Engineer: The target is the flagellar biosynthesis repressor FlbT from Sphingomonadales.

Target sequence: MTLRISLRPGEKVIVNGAVLSAVGRTELAVESKAAILRGREIMSPAEADTPARLLYFHTMMAYIDAESSEAHQDRIIEALRNVSALLRTPEASVATMSFARNVAAMQYYRALGDCRQLMRLEDELLADAQPEQAA

Starting binder sequence: SREKVKKRLKFLFQLYLFRIKFFLYQNPGLGYEVKLKFLEGQIATFRKEASSIIESYGYSKDDPEFKELAESYVERLREGFEELVEELAQ

In silico complex, binder last:
């Protein structure tokens, strides 16, 4: 698979765990298999403060850092249990099973897509549970 | 290394045990034969993915240690299934 990456000056990409920053406008073609995340897909530890975000974070770490993937596996299982306990709708159940399937198949990037859906559903749940103040 | 394969197989087992238990919790009213068909499908896929993992680390899928380990996990999936089915029937 050939992936093309366009970076503006200062934009970041992670390739196999290495963080690259574009000094100038750059186009790259990824000609072989690599674990790649673009800047907007990178979650900081500080952002990982909900069950679905913790699931994303540890899955992301397992994806980009093959040497530490074992350290994150137990965290993935723990986060998956917490997400399934919190998000009980049919849509959430489908995404949860899809995540477990993708991670089992070592398709971590696809599993991150499932996490983004779970994060959206989680955000909707939290917004419904705490409606805006009588603004 | 062989330890990395064993840890990955353990992770695979934990994921499949999660999937089986999640299915049972979500479907308490399904008949036993339907639940059993689900279990057998999961086991078939587990075996296939376990073989893929073993080969991805450069080992033979017929390696006796890994094959024995994978089959011990299959037995534990069956046991976890039966225990939960019985628990939920109470």
């Amino acid at each position: 698979m050939t992936l093309r990456i366009s970076l503006r000056p200062g934009e970041k990409v992670i390739v196999n765990g290495a963080v690259l920053s574009a000094v100038g406008r750059t186009e790259l073609a990824v000609e072989s298999k690599a674990a790649i995340l673009r800047g907007r897909e990178i979650m900081s530890p500080a952002e990982a403060d909900t069950p679905a975000r913790l699931l994303y974070f540890h899955t992301m770490m397992a994806y980009i850092d093959a040497e530490s993937s074992e350290a994150h596996q137990d965290r993935i299982i723990e986060a998956l249990r917490n997400v399934s306990a919190l998000l009980r709708t049919p849509e959430a159940s489908v995404a949860t099973m899809s995540f477990a399937r993708n991670v089992a198949a070592m398709q971590y990037y696809r599993a991150l897509g499932d996490c983004r859906q779970l994060m959206r559903l989680e955000d909707e749940l939290l917004a419904d549970a705490q409606p805006e103040q009588a603004a | 290394s062989r330890e990395k394969v064993k840890k990955r197989l353990k992770f695979l087992f934990q994921l499949y045990l999660f999937r089986i238990k999640f299915f049972l919790y979500q479907n308490p009213g399904l008949g036993y034969e339907v639940k059993l068909k689900f279990l057998e499908g999961q086991i078939a896929t587990f075996r296939k993915e376990a073989s893929s993992i073993i080969e991805s680390y450069g080992y033979s899928k017929d390696d006796p240690e890994f094959k024995e380990l994978a089959e011990s996990y299959v037995e534990r999936l069956r046991e976890g299934f039966e225990e939960l089915v019985e628990e939920l029937a109470q």

Analyst: All the structures and outcomes here are computed predictions, with no experimental check.

Engineer: What does F11T do to the starting binder?

Analyst: The modelled interface deteriorates sharply. F11, on the binder's first helix, rests against the target's Q73, I76, I77 and V103, and with threonine there the binder cannot be placed reliably. A small polar side chain probably cannot cover this largely hydrophobic patch, and F11 stays.

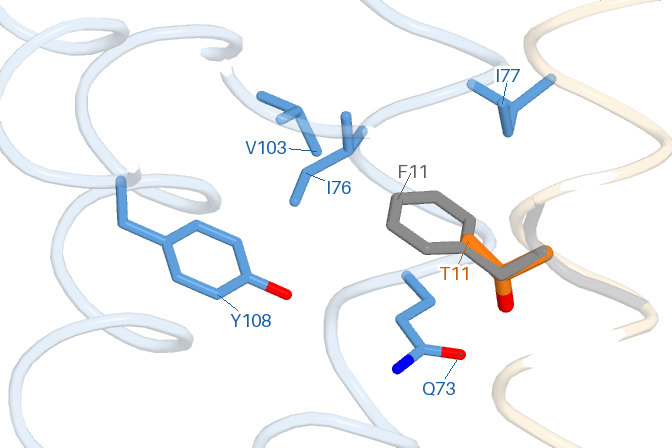
Binder edit F11T laid onto the earlier pose, with the old side chain gray, the new one orange and target residues Q73, I76, I77, V103 and Y108 blue. The close-ups each come from a single predicted structure, whose polar contacts are dashed; a bond that most other predictions lack is treated as absent in the text.

Engineer: And R19F, farther along that helix?

Analyst: It is a poorer predicted binder. R19 lies against the target's M97 and A100, close to the like charge of R101. Phenylalanine removes that repulsion and touches all three, but the binder's F18 loses contact with target R81. The rigid ring may disturb neighboring packing, and arginine is kept.

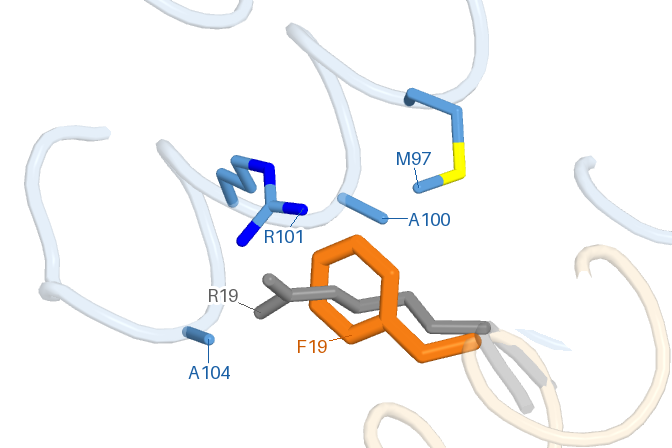
Binder edit R19F beside target M97, A100, R101 and A104.

Engineer: How does Q26M fare?

Analyst: It is strongly disfavored by the calculation. Q26, also on the first helix, only grazes the target's S93, yet the mutant has no dependable bound arrangement. A polar amide may suit that serine better than methionine does, but so light a contact hardly explains so large an effect.

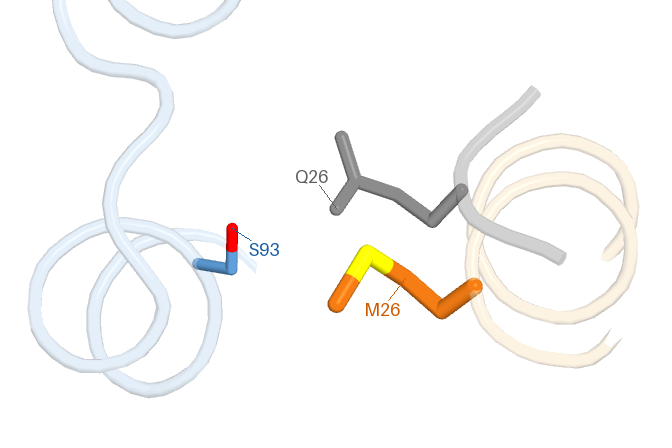
Binder edit Q26M near target S93.

Engineer: What about E49N, on the second helix?

Analyst: The modelled interface improves, making this the best design so far. Both side chains just brush the target's A104 and A105. Elsewhere, binder Y16 now meets target A104, and binder R19 hydrogen-bonds to the backbone of target M97. Removing a charge beside these alanines may let the helices settle more comfortably.

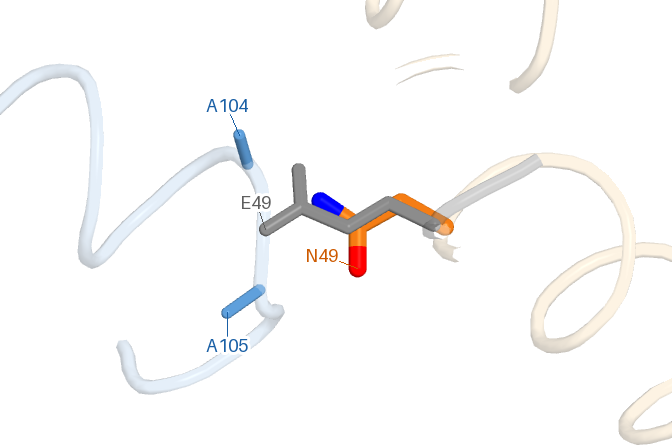
Binder edit E49N with target A104 and A105.

Engineer: With N49 carried forward, what does L15H do?

Analyst: It is predicted to diminish binding greatly. L15 sits midway along the first helix's binding face, against the target's I77, V103 and A104, and the histidine mutant finds no convincing placement. Those nonpolar side chains presumably offer nothing to satisfy the ring's polar nitrogens.

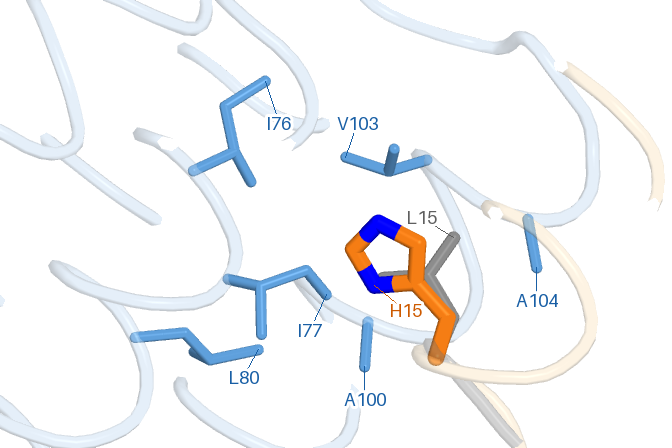
Binder edit L15H laid onto the earlier pose, among target I76, I77, L80, A100, V103 and A104.

Engineer: And Y16T, next door?

Analyst: The predicted effect is positive, so T16 joins N49 in the best design so far. Tyrosine leans on the target's A104, whereas threonine has no lasting contact, and binder R19 loses its hydrogen bond to the backbone of target M97. These losses don't explain the gain, though they suggest that neither interaction is essential.

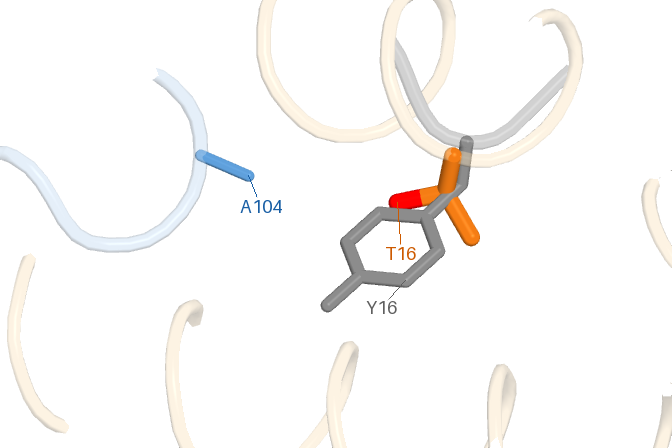
Binder edit Y16T near target A104.

Engineer: What happens with K4R and F18I together?

Analyst: That mutant is a much poorer predicted binder. Binder K4 only skims target E67, while R4 forms a salt bridge with E70 and a hydrogen bond to the backbone of A66. Meanwhile binder K7 loses its own salt bridge to E70. Binder F18 spans the target's L80, S84 and T96, whereas isoleucine reaches I77 and L80. Losing the ring's reach may be costly, but the edits aren't separated.

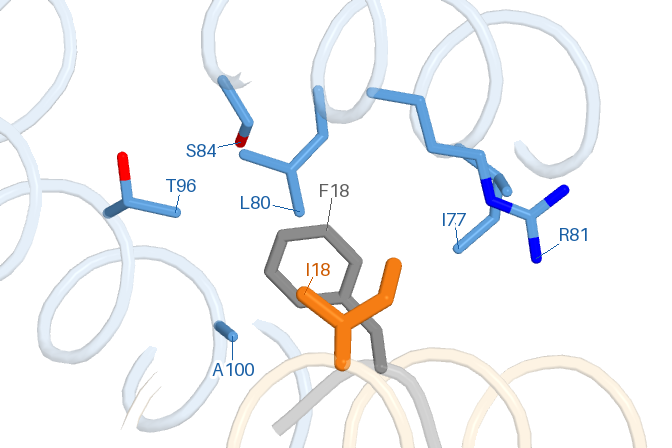
Binder edit F18I among target I77, L80, R81, S84, T96 and A100.

Engineer: How does N49I compare with the best design so far?

Analyst: It is disfavored by the calculation. Isoleucine presses against the target's A104 and A105, which asparagine only brushes. Although a hydrophobic side chain seems a natural partner for alanines, the added contact brings no predicted benefit, and N49 stays.

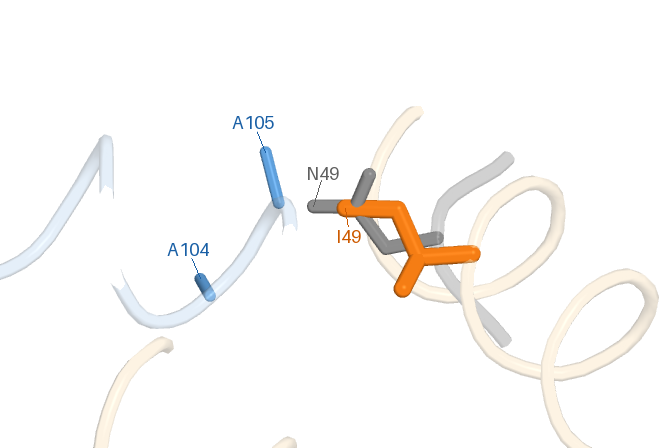
Binder edit N49I beside target A104 and A105.

Engineer: What about K7N with F18Y?

Analyst: The modelled interface deteriorates. Binder K7 has a salt bridge to target E70, while the shorter, neutral asparagine scarcely reaches E70 and Q73. Tyrosine keeps F18's contact with target L80, hydrogen-bonds to S84 and trades T96 for A100. Binder F22 also loses T96. Either the lost charge pair or the shifted aromatic packing could be responsible.

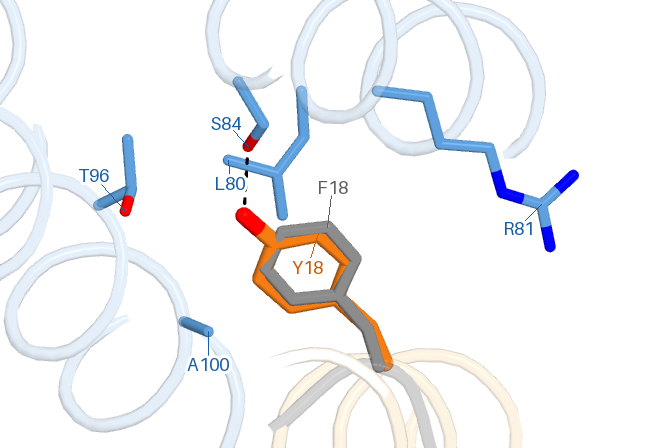
Binder edit F18Y with target L80, R81, S84, T96 and A100.

Engineer: And tyrosine at two positions, F11Y and R19Y?

Analyst: The predicted effect is strongly negative, with no trustworthy docking of the mutant. F11Y adds a hydroxyl where the binder meets target I76, I77 and V103, and burying it may be expensive. R19Y puts a rigid ring where a flexible chain lies along target M97, A100 and R101. Both could contribute.

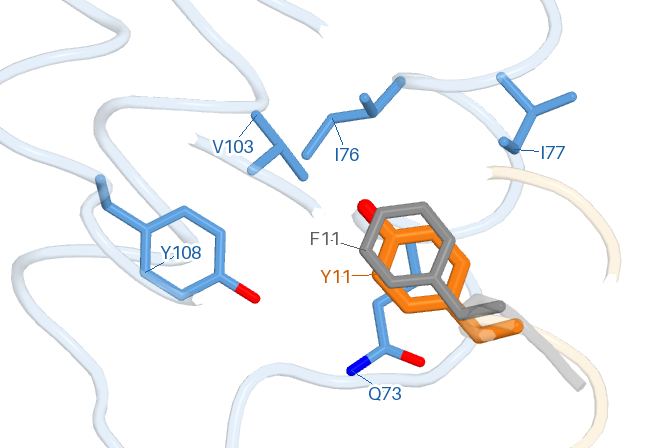
Binder edit F11Y among target Q73, I76, I77, V103 and Y108.

Engineer: What does S52I do on the second helix?

Analyst: Predicted binding is essentially unchanged. Neither serine nor isoleucine makes a persistent contact with the target, so the extra hydrophobic surface apparently goes unused. The best design so far keeps S52.

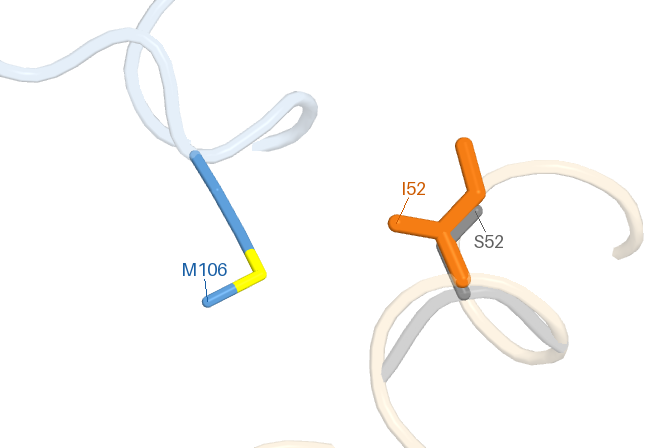
Binder edit S52I shown with target M106.

Engineer: How about R8M plus R19H?

Analyst: The pair is predicted to diminish binding substantially. Methionine preserves R8's contact with target M106, but cannot donate its hydrogen bond to the backbone of V103. Histidine keeps only target M97, giving up R19's contacts with A100 and R101. Each edit removes something, so the cost can't be assigned to either alone.

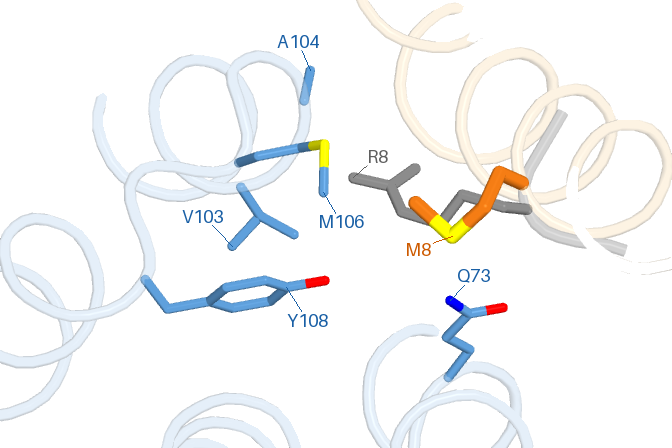
Binder edit R8M near target Q73, V103, A104, M106 and Y108.

Engineer: Back at binder position 49, what comes of N49S?

Analyst: It makes a poorer predicted binder. Asparagine's light touch on the target's A104 and A105 disappears with serine, which may be too short. Since isoleucine is also disfavored, the position seems sensitive to both reach and chemistry.

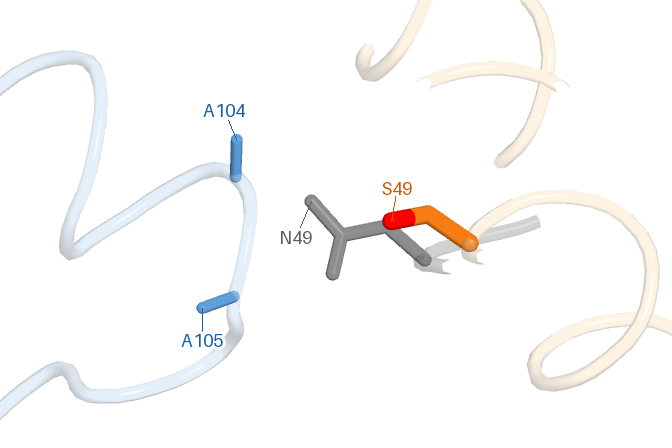
Binder edit N49S with target A104 and A105.

Engineer: What if L15H is combined with S52E?

Analyst: The modelled interface deteriorates severely, and no reliable complex emerges. The binder gives up the leucine facing target I77, V103 and A104, while S52 has no stable contact to lose. L15H alone behaves similarly, so histidine is the likelier cause, and glutamate does not rescue it.

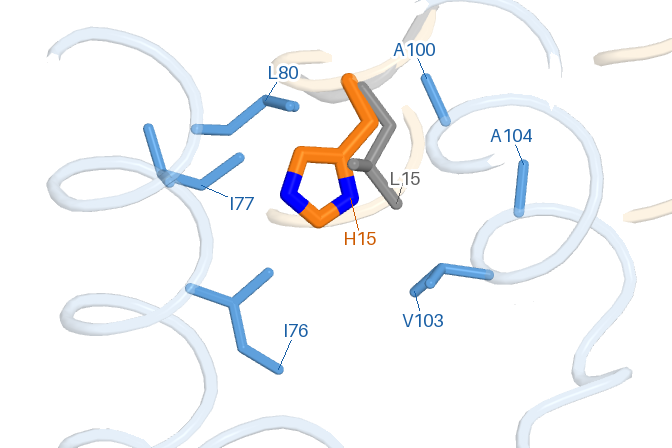
Binder edit L15H overlaid on the earlier pose, with target I76, I77, L80, A100, V103 and A104.

Engineer: And Q14A?

Analyst: The predicted effect is neutral. Glutamine and alanine both touch the target's I77, which suggests that the atoms nearest the binder's backbone are enough and the amide adds little. Q14 remains in the best design so far.

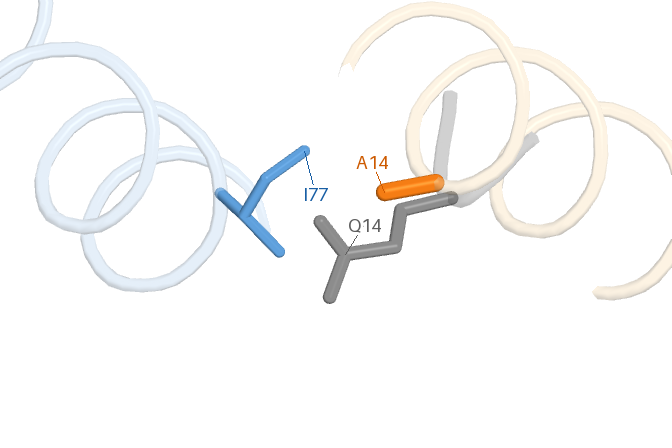
Binder edit Q14A beside target I77.

Engineer: What do R8N and N49Q do together?

Analyst: They are predicted to boost binding, and this mutant becomes the best design so far. Binder position 8 leaves the target's V103 backbone and M106 to hydrogen-bond with E70 and Q73. Q49 retains an amide and, being longer, rests against target A104. Binder K4 gains a hydrogen bond to the backbone of target E67 and contact with E70, although binder K7 loses its salt bridge. The new polar network, the closer fit at Q49 or both may account for the gain.

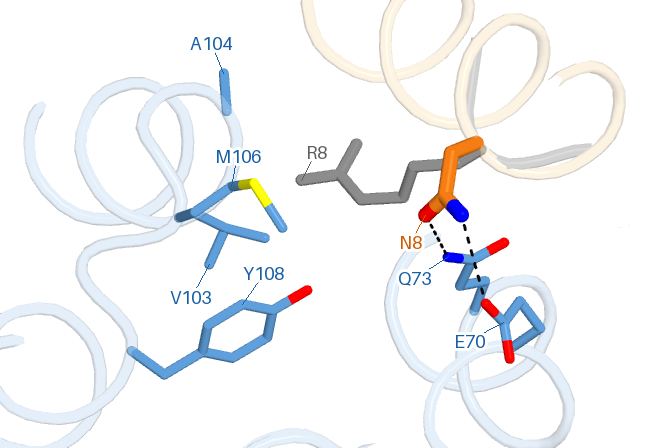
Binder edit R8N with target E70, Q73, V103, A104, M106 and Y108.

Engineer: On that background, how do F11T and Q14R fare?

Analyst: They are heavily disfavored by the calculation. Threonine hydrogen-bonds to target Q73 but abandons F11's contacts with I76, I77 and V103. R14 still touches target I77 and adds a salt bridge to D74, though it also approaches the positive R81. Binder K4 loses its hold on target E67 and E70, and binder N8 its bond to E70. Given the earlier F11T mutant, the missing ring is probably the main cost.

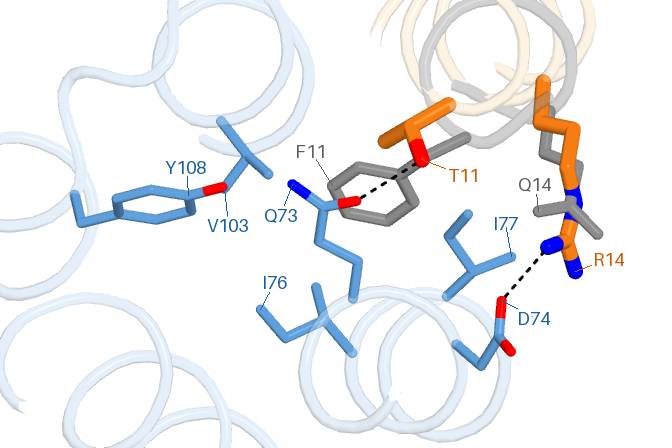
Binder edits F11T and Q14R among target Q73, D74, I76, I77, V103 and Y108.

Engineer: What about L15V?

Analyst: The predicted effect is negative, so leucine stays. Valine keeps the target's V103 and A104 and picks up A100, but no longer reaches I77. Binder I53 gains contact with target M106, while binder K4 and N8 lose their links to target E70, and K4 its bond to E67. Together with L15H, this suggests that the site needs both a nonpolar side chain and leucine's length.

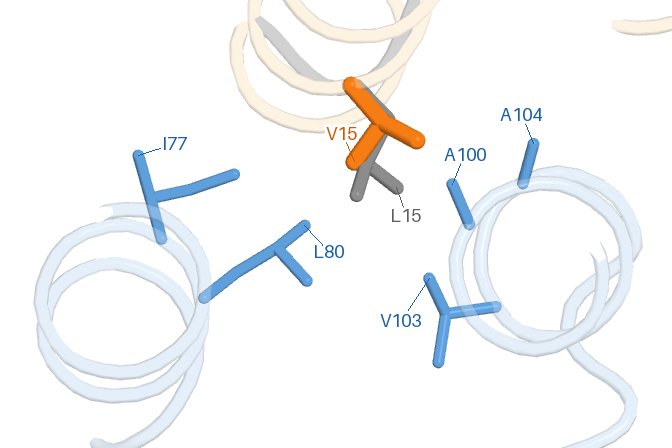
Binder edit L15V beside target I77, L80, A100, V103 and A104.

Engineer: Which design ranks highest overall?

Analyst: The one carrying R8N, Y16T and E49Q relative to the start. It is a far better predicted binder than the starting design, and its interface is modelled with confidence.

Final binder sequence: SREKVKKNLKFLFQLTLFRIKFFLYQNPGLGYEVKLKFLEGQIATFRKQASSIIESYGYSKDDPEFKELAESYVERLREGFEELVEELAQ

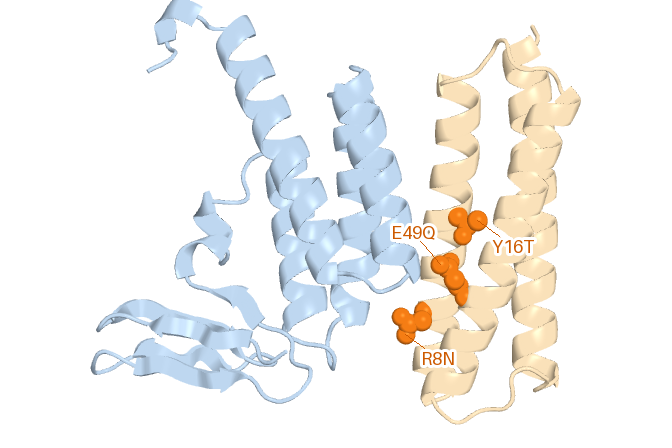
The whole final complex, with the target pale blue, the binder pale orange and the side chains changed by R8N, Y16T and E49Q as orange spheres.

Engineer: So what does this target want from a binder?

Analyst: The predictions favor a hydrophobic stripe along the binder's first helix. Binder F11 and L15 cover the target patch around I77 and V103, with binder L12 on target A104. Binder F18 and F22 extend the stripe over target L80, S84, T96 and M97, though no mutant tests L12 or F22.

Around that stripe, they favor polar side chains: binder K4, K7 and N8 near target E70, a flexible R19 along target M97, A100 and R101, and Q26 hydrogen-bonding to target S93. On the binder, an amide suits position 49, threonine is preferred to tyrosine at 16, and positions 14 and 52 tolerate alanine and isoleucine respectively.

The calculations argue against smaller or more polar residues at binder positions 11 and 15, rings at 19 and methionine at 26. Replacing F18 also looks unfavorable, though that evidence comes only from paired edits. Above all, they favor keeping the central hydrophobic packing over trading it for a new hydrogen bond or salt bridge.